We started from a nanobody of 116 residues set against a CUB domain of human cubilin. All the structures and binding effects that follow were predicted by computer, and none was measured.

The target sequence: CGGTFYMAEGIFNSPGYPDIYPPNVECVWNIVSSPGNRLQLSFISFQLEDSQDCSRDFVEIREGNATGHLVGRYCGNSFPLNYSSIVGHTLWVRFISDGSGSGTGFQATFMKI

The starting nanobody: QVQLVESGGGLVRTGGSLRLSCAASGSTLKYYLMKWYRQAPGLQREWIATIFLSGRVYYASSVEGRFTGSRENEETVYLYLNNLEPEDTAVYYCEVDVALETETYWGQGTQVTVSS

In silico complex, binder last:
């Protein structure tokens, strides 16, 4: 799971989607465009096990890389809103699942705008 | 204000075909991502297909091979429903993402009824 995308548009999902995602995984997606371009990230579906402060299963979105600007950290059944990059031309997405709890995961799209 | 109009639904026999269309209007920004969903009575809404501005289409596994999406232009997409079965009976909805907007927009839906 995970990887790096250089294309102008695409779709990606949690492992096992639309079935229940596996426990104890970490997936990282890097969405890379050229300088001067912006990216929009949208979710088609989102269902992760809920937890306080999204401390167990979550999706984390940042601009750039793992230490970049935090866009948000999401869990439960509420869809993350569409996000258009502000600072740069790279989005970093991480999915984490712990040893328990489950859901159908997520499916997301990206597009250069 | 963005408006979406779905059309092309109707009553059809098992094995039949229909063409649905969705037309968007009302924004000065691009309608870059158009999606089809359906909802049968008493069930959760099911994603069917996503059609990118480029015309590239991704399908749910439940309909791949039977349904075909296409994009005519920035504002209009189609969904061709082939080899319909009674379980395909549902209201079919179009959803659109507009560039730089955080919200998505939905149409009223079009009813598809497949008789056995």
């Amino acid at each position: 799971c995970g990887g790096t995308f250089y294309m102008a548009e695409g779709i990606f999902n949690s492992p096992g989607y639309p079935d229940i995602y596996p426990p104890n995984v970490e997936c990282v997606w890097n969405i890379v465009s050229s300088p001067g371009n912006r990216l929009q990230l949208s979710f088609i579906s989102f269902q992760l096990e809920d937890s306080q402060d999204c401390s167990r299963d979550f999706v984390e979105i940042r601009e750039g890389n793992a230490t970049g600007h935090l866009v948000g950290r999401y869990c439960g059944n509420s869809f993350p809103l569409n996000y258009s990059s502000i600072v740069g031309h790279t989005l970093w997405v991480r999915f984490i699942s712990d040893g328990s709890g489950s859901g159908t995961g997520f499916q997301a799209t990206f597009m250069k705008i | 204000q963005v408006q979406l109009v779905e059309s092309g639904g109707g009553l059809v026999r098992t094995g039949g075909s229909l063409r649905l269309s969705c037309a968007a209007s009302g924004s000065t920004l691009k309608y870059y991502l158009m999606k089809w969903y359906r909802q049968a009575p008493g069930l959760q809404r099911e994603w069917i297909a996503t059609i990118f501005l480029s015309g590239r289409v991704y399908y749910a596994s439940s309909v791949e091979g039977r349904f075909t999406g296409s994009r005519e232009n920035e504002e209009t997409v189609y969904l061709y429903l082939n080899n319909l079965e009674p379980e395909d009976t549902a209201v079919y909805y179009c959803e659109v993402d507009v560039a730089l907007e955080t919200e998505t927009y939905w149409g009223q839906g079009t009813q598809v009824t497949v008789s056995s």

Residues are numbered sequentially along each chain, without an antibody numbering scheme. The nanobody lay across the target's strands. In CDR1, Tyr32 hydrogen-bonded to the target's Gln40 and Ser42. In CDR2, Phe52 rested on the target's Glu9, Gly10 and Thr109, and Ser54 bonded to Glu9. CDR3 reached the target's Gln40, Ser42, Asn82 and Ile113, while framework Trp47 leaned on its Ile44.

We began with Lys35 to Arg in CDR1, and the predicted effect was positive. Lysine had only grazed the target's Phe43 and Ile44. Arginine packed against Ile44 and hydrogen-bonded to Ser42, probably helped by its longer reach and extra donors. Although the binder's Tyr37 lost a bond to the Ile44 backbone, Arg35 was carried forward.

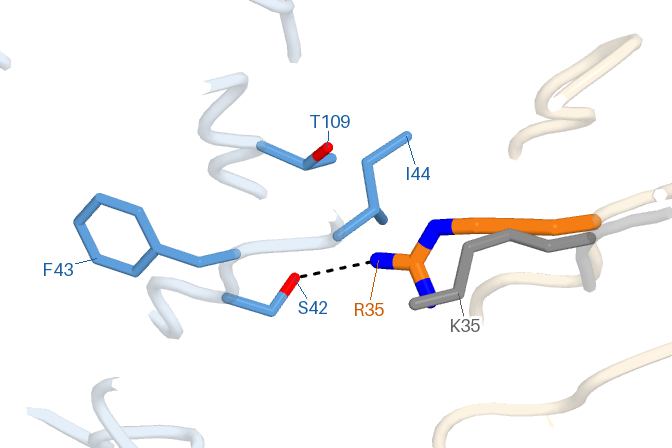
Lys35 to Arg beside the target's Ser42, Phe43 and Ile44, with the old side chain gray, the new one orange and target residues blue. These views use one predicted model apiece and draw its polar contacts as dashes; a bond that most other predictions lack is treated as absent in the text.

Next came Leu100 to Thr in CDR3, which underperformed the best design so far by a wide margin in silico. The backbone bond to the target's Gln40 survived, but leucine's packing against Ile113 did not. Threonine was likely too short and polar to cover that hydrophobic side chain.

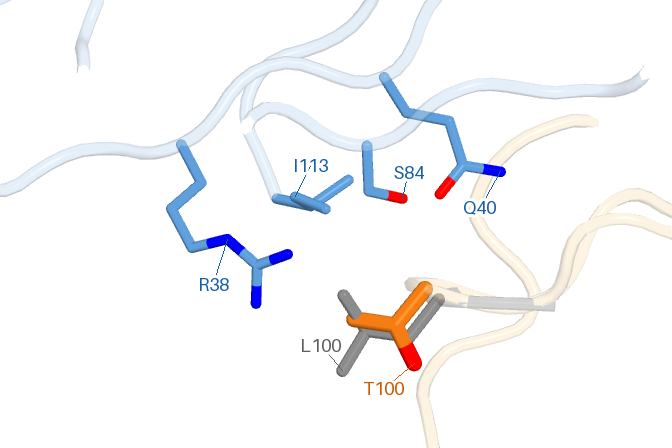
Leu100 to Thr near the target's Gln40 and Ile113.

For Tyr32 to Ser in CDR1, the predicted effect was strongly negative. The ring had been lying against the target's Met111 and Ile113, whereas serine scarcely reached Met111. This patch seemed to need more nonpolar surface than serine offers.

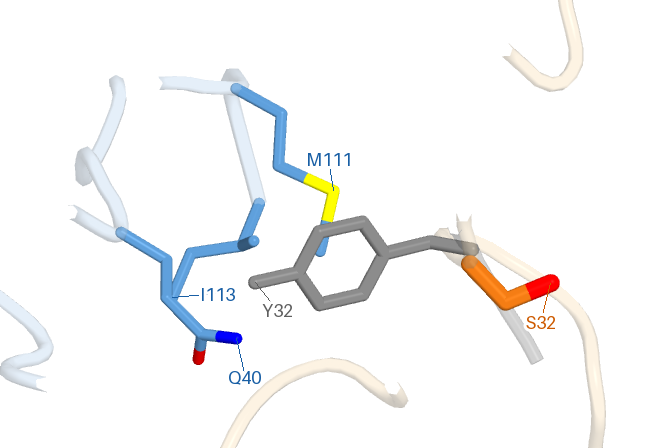
Tyr32 to Ser near the target's Gln40, Met111 and Ile113.

Phe52 to Arg, in CDR2, underperformed badly in silico. Phenylalanine had covered the target's Glu9, Gly10, Ile11, Thr109 and Met111. The mutant could not be placed reliably on the target, which suggests that a flexible, charged chain was a poor substitute for the ring, even with a glutamate nearby.

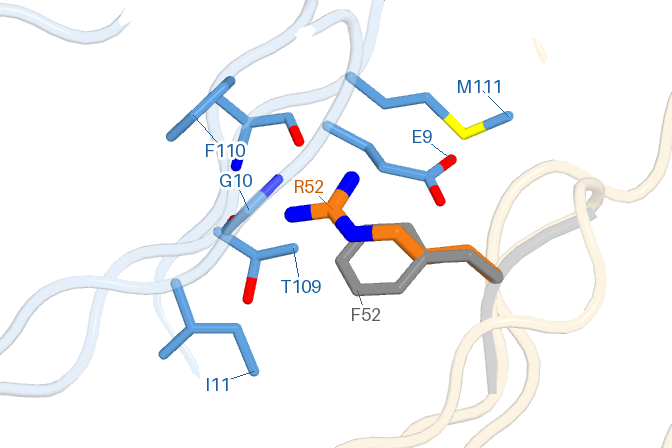
Phe52 to Arg, laid onto the earlier design's pose, near the target's Glu9, Thr109 and Met111.

The next mutant combined Tyr32 to Thr, Arg56 to Gly, Asp97 to Leu and Leu100 to Phe, and it outperformed the best design so far in silico. Thr32 kept the packing on the target's Met111 and Ile113 and added a hydrogen bond to Gln40. Position 56, in CDR2, made little contact either way. In CDR3, Leu97 traded aspartate's bonds to the target's Ser42 and Asn82 for packing on Gln40 and Asn82. Phe100 spread over the target's Arg38, Ser84 and Ile113, its backbone now bonding to Ser84. This comparison could not divide the credit, and all four edits were kept.

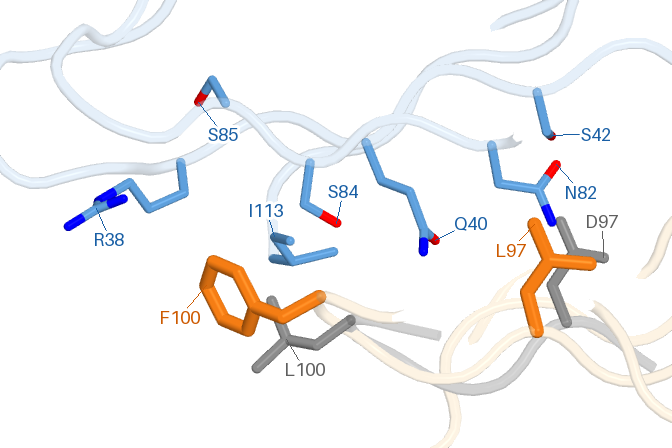
Leu100 to Phe and Asp97 to Leu among the target's Arg38, Gln40, Asn82, Ser84 and Ile113.

With Thr102 to Phe in CDR3, the predicted effect was negative. Threonine had touched the target's Leu81 and paired backbones with Asn82. Phenylalanine packed on Tyr83 and Ile86 and paired with Ser84 instead, while the binder's Thr32 let go of Gln40 and Ile113. The ring may have found its new contacts at the expense of better ones.

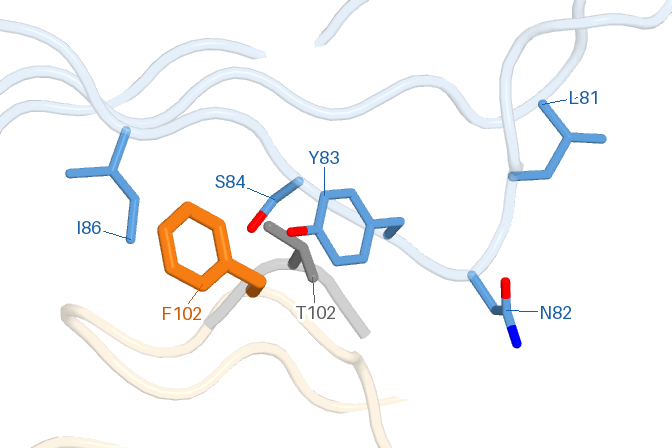
Thr102 to Phe along the target's Leu81, Asn82, Tyr83, Ser84 and Ile86.

Changing Phe100 back to Leu underperformed in silico. The backbone still bonded to the target's Ser84, but the packing on Arg38, Ser84 and Ile113 disappeared. This edit isolated one part of the earlier combination, and it suggested that the broad ring contributed in its own right.

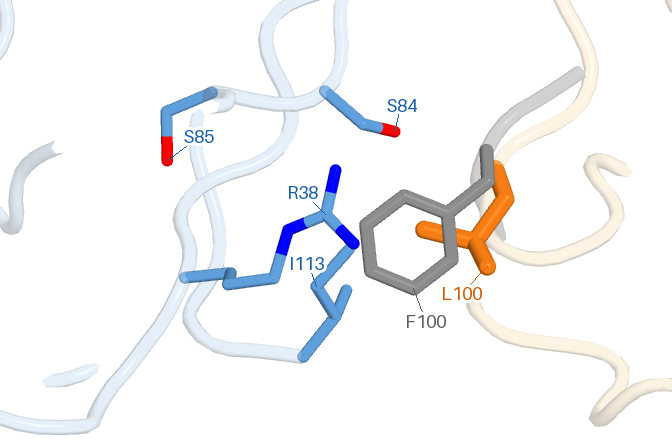
Phe100 to Leu near the target's Arg38, Ser84 and Ile113.

Then came Phe52 to Ile, Ser54 to Gly, Leu97 to Arg and Ala99 to Arg together, with a strongly negative predicted effect. No trustworthy pose emerged. The edits removed the ring lying on the target's Thr109 and Met111 and the hydroxyl bonded to Glu9, and put two positive charges into CDR3. Any of these could have been responsible.

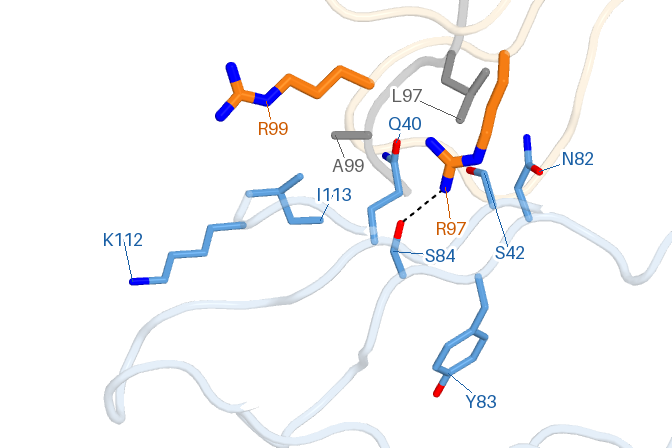
Leu97 to Arg and Ala99 to Arg near the target's Gln40, Asn82, Ser84 and Ile113.

Phe100 to Tyr left the prediction essentially unchanged. Tyrosine kept the backbone bond to the target's Ser84 and the packing on Ser84 and Ile113, though it lost Arg38. Either ring apparently served here, and Phe100 stayed.

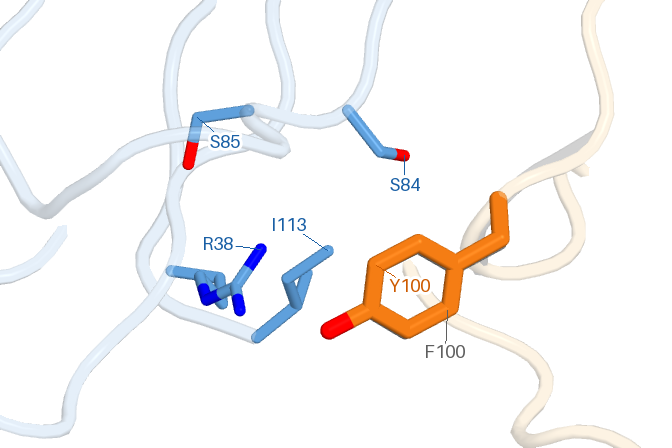
Phe100 to Tyr near the target's Arg38, Ser84 and Ile113.

A mutant carrying Leu33 to Arg, Arg35 to Thr, Phe52 to Tyr and Ala99 to Gln underperformed severely in silico. Leu33 and Phe52 had both packed on the target's Thr109 and Met111, and Arg35 had held Ser42 and Ile44, while Ala99 made only glancing contact. The new pose was too uncertain to interpret, so no single edit could be blamed.

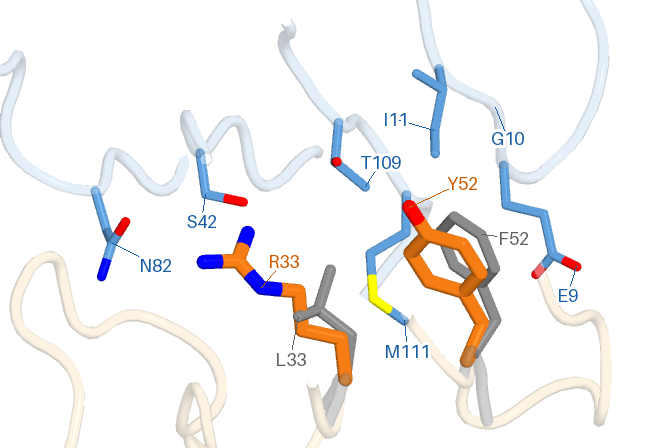
Phe52 to Tyr and Leu33 to Arg, laid onto the earlier design's pose, near the target's Glu9, Thr109 and Met111.

The predicted effect of Ser54 to Phe, in CDR2, was sharply negative. Serine had hydrogen-bonded to the target's Glu9. Phenylalanine packed on Ala8 and Glu9, and new backbone bonds to Glu9 appeared, so the contacts alone did not explain the drop. Possibly that carboxylate was better served by a small hydroxyl than by a bulky ring.

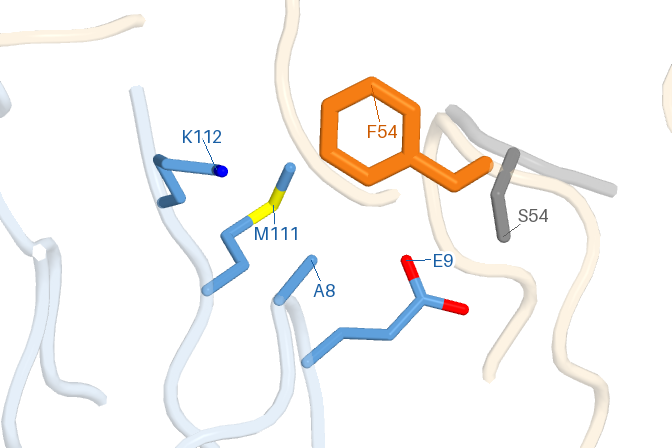
Ser54 to Phe beside the target's Ala8 and Glu9.

Thr104 to Ser, in CDR3, outperformed the best design so far in silico. Threonine had merely brushed the target's Asn82, whereas serine hydrogen-bonded to it, perhaps because the hydroxyl could turn more freely without the methyl group. The binder's Thr102 gave up one bond to Asn82, and Arg35 gained one to the target's Thr109. Ser104 was carried forward.

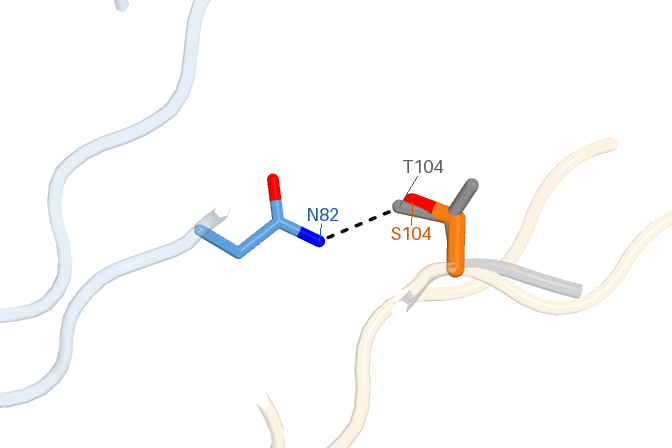
Thr104 to Ser beside the target's Asn82.

Thr32 to Val had a large negative predicted effect. Valine has nearly the same shape and still packed on the target's Met111 and Ile113, but it lacks the hydroxyl that had bonded to Gln40. Together with the earlier serine mutant, this suggested that a small residue here needed both a hydroxyl and some nonpolar bulk.

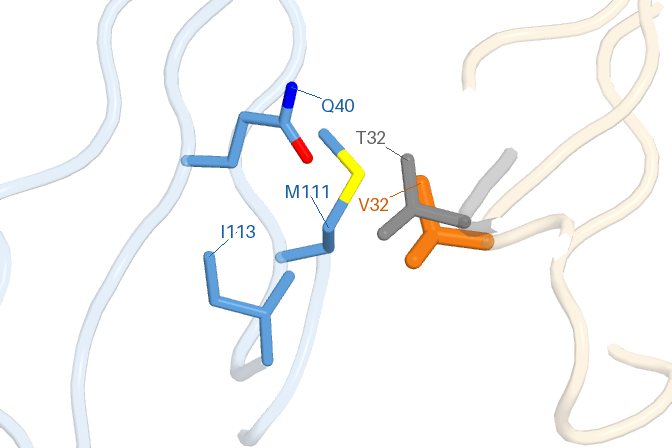
Thr32 to Val near the target's Gln40, Met111 and Ile113.

Gly56 to Pro underperformed in silico. Proline packed against the target's Glu9, which glycine had hardly touched, but the binder's Leu33 came off Thr109 and its Leu53 came off Met111. A stiffer backbone may have disturbed how CDR2 sat.

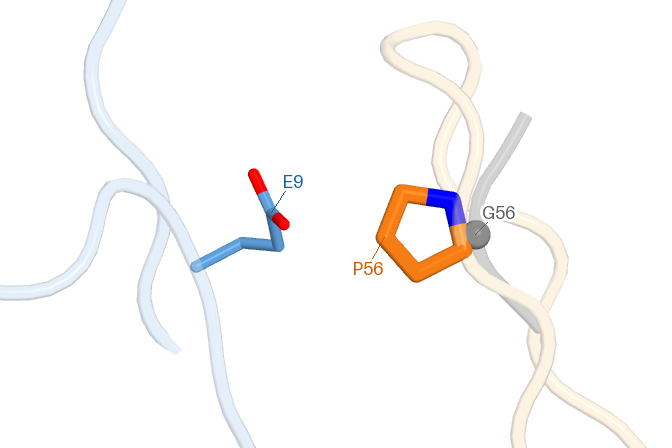
Gly56 to Pro beside the target's Glu9.

Phe52 to Tyr, this time alone, gave a strongly negative predicted effect. The ring stayed on the target's Glu9 and Met111, and the new hydroxyl bonded to the backbone of Gly10 and Phe110. Yet packing on Thr109 was lost, and the binder's Thr32 lost Gln40. Accommodating the hydroxyl probably nudged the interface out of its better fit.

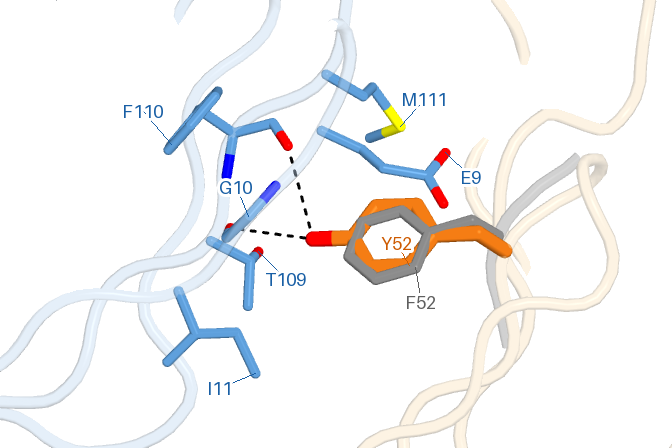
Phe52 to Tyr among the target's Glu9, Gly10, Thr109, Phe110 and Met111.

Phe52 to His also underperformed heavily in silico. Of phenylalanine's partners on the target, histidine kept only Thr109. The pose shifted, drawing the binder's Arg35 and Tyr37 onto the target's Phe79 and taking Thr32 away from Gln40 and Met111. A smaller, more polar ring seemed unable to anchor this spot.

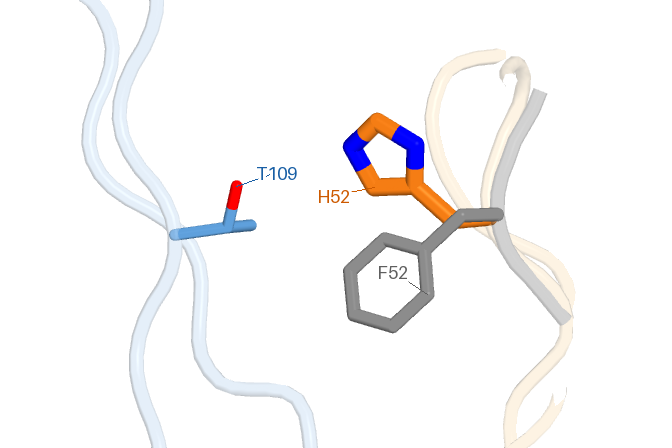
Phe52 to His near the target's Thr109, with the old binder laid onto the new pose.

The best design overall therefore carried Tyr32 to Thr, Lys35 to Arg, Arg56 to Gly, Asp97 to Leu, Leu100 to Phe and Thr104 to Ser. It far outperformed the start in silico, and its interface was predicted with confidence.

The final sequence: QVQLVESGGGLVRTGGSLRLSCAASGSTLKYTLMRWYRQAPGLQREWIATIFLSGGVYYASSVEGRFTGSRENEETVYLYLNNLEPEDTAVYYCEVLVAFETESYWGQGTQVTVSS

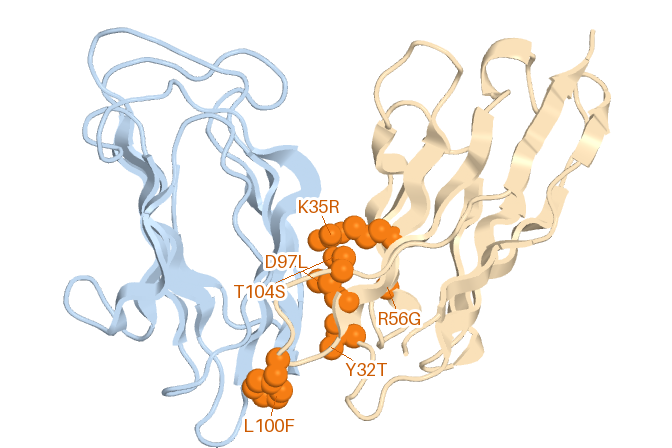
The whole final complex, with the target pale blue, the binder pale orange and the side chains that differ from the start as orange spheres.

So what did this target want? The predictions favored nonpolar cover over its Thr109, Met111 and Ile113, with hydrogen bonds around that patch. On the binder, that meant phenylalanine at 52, flanked by Leu33 and Leu53, and phenylalanine or tyrosine at 100. Threonine at 32 combined packing with a bond to the target's Gln40, and Leu97 packed on that same glutamine, though it was never tested alone. Arginine at 35 reached the target's Ser42, Ile44 and Thr109, while serines at 54 and 104 met its Glu9 and Asn82.

The predictions disfavored charged or polar replacements at 52, even tyrosine, along with serine or valine at 32 and smaller side chains at 100. They also went against phenylalanine at 54 or 102 and proline at 56, each of which made new contacts and still lowered the predicted binding.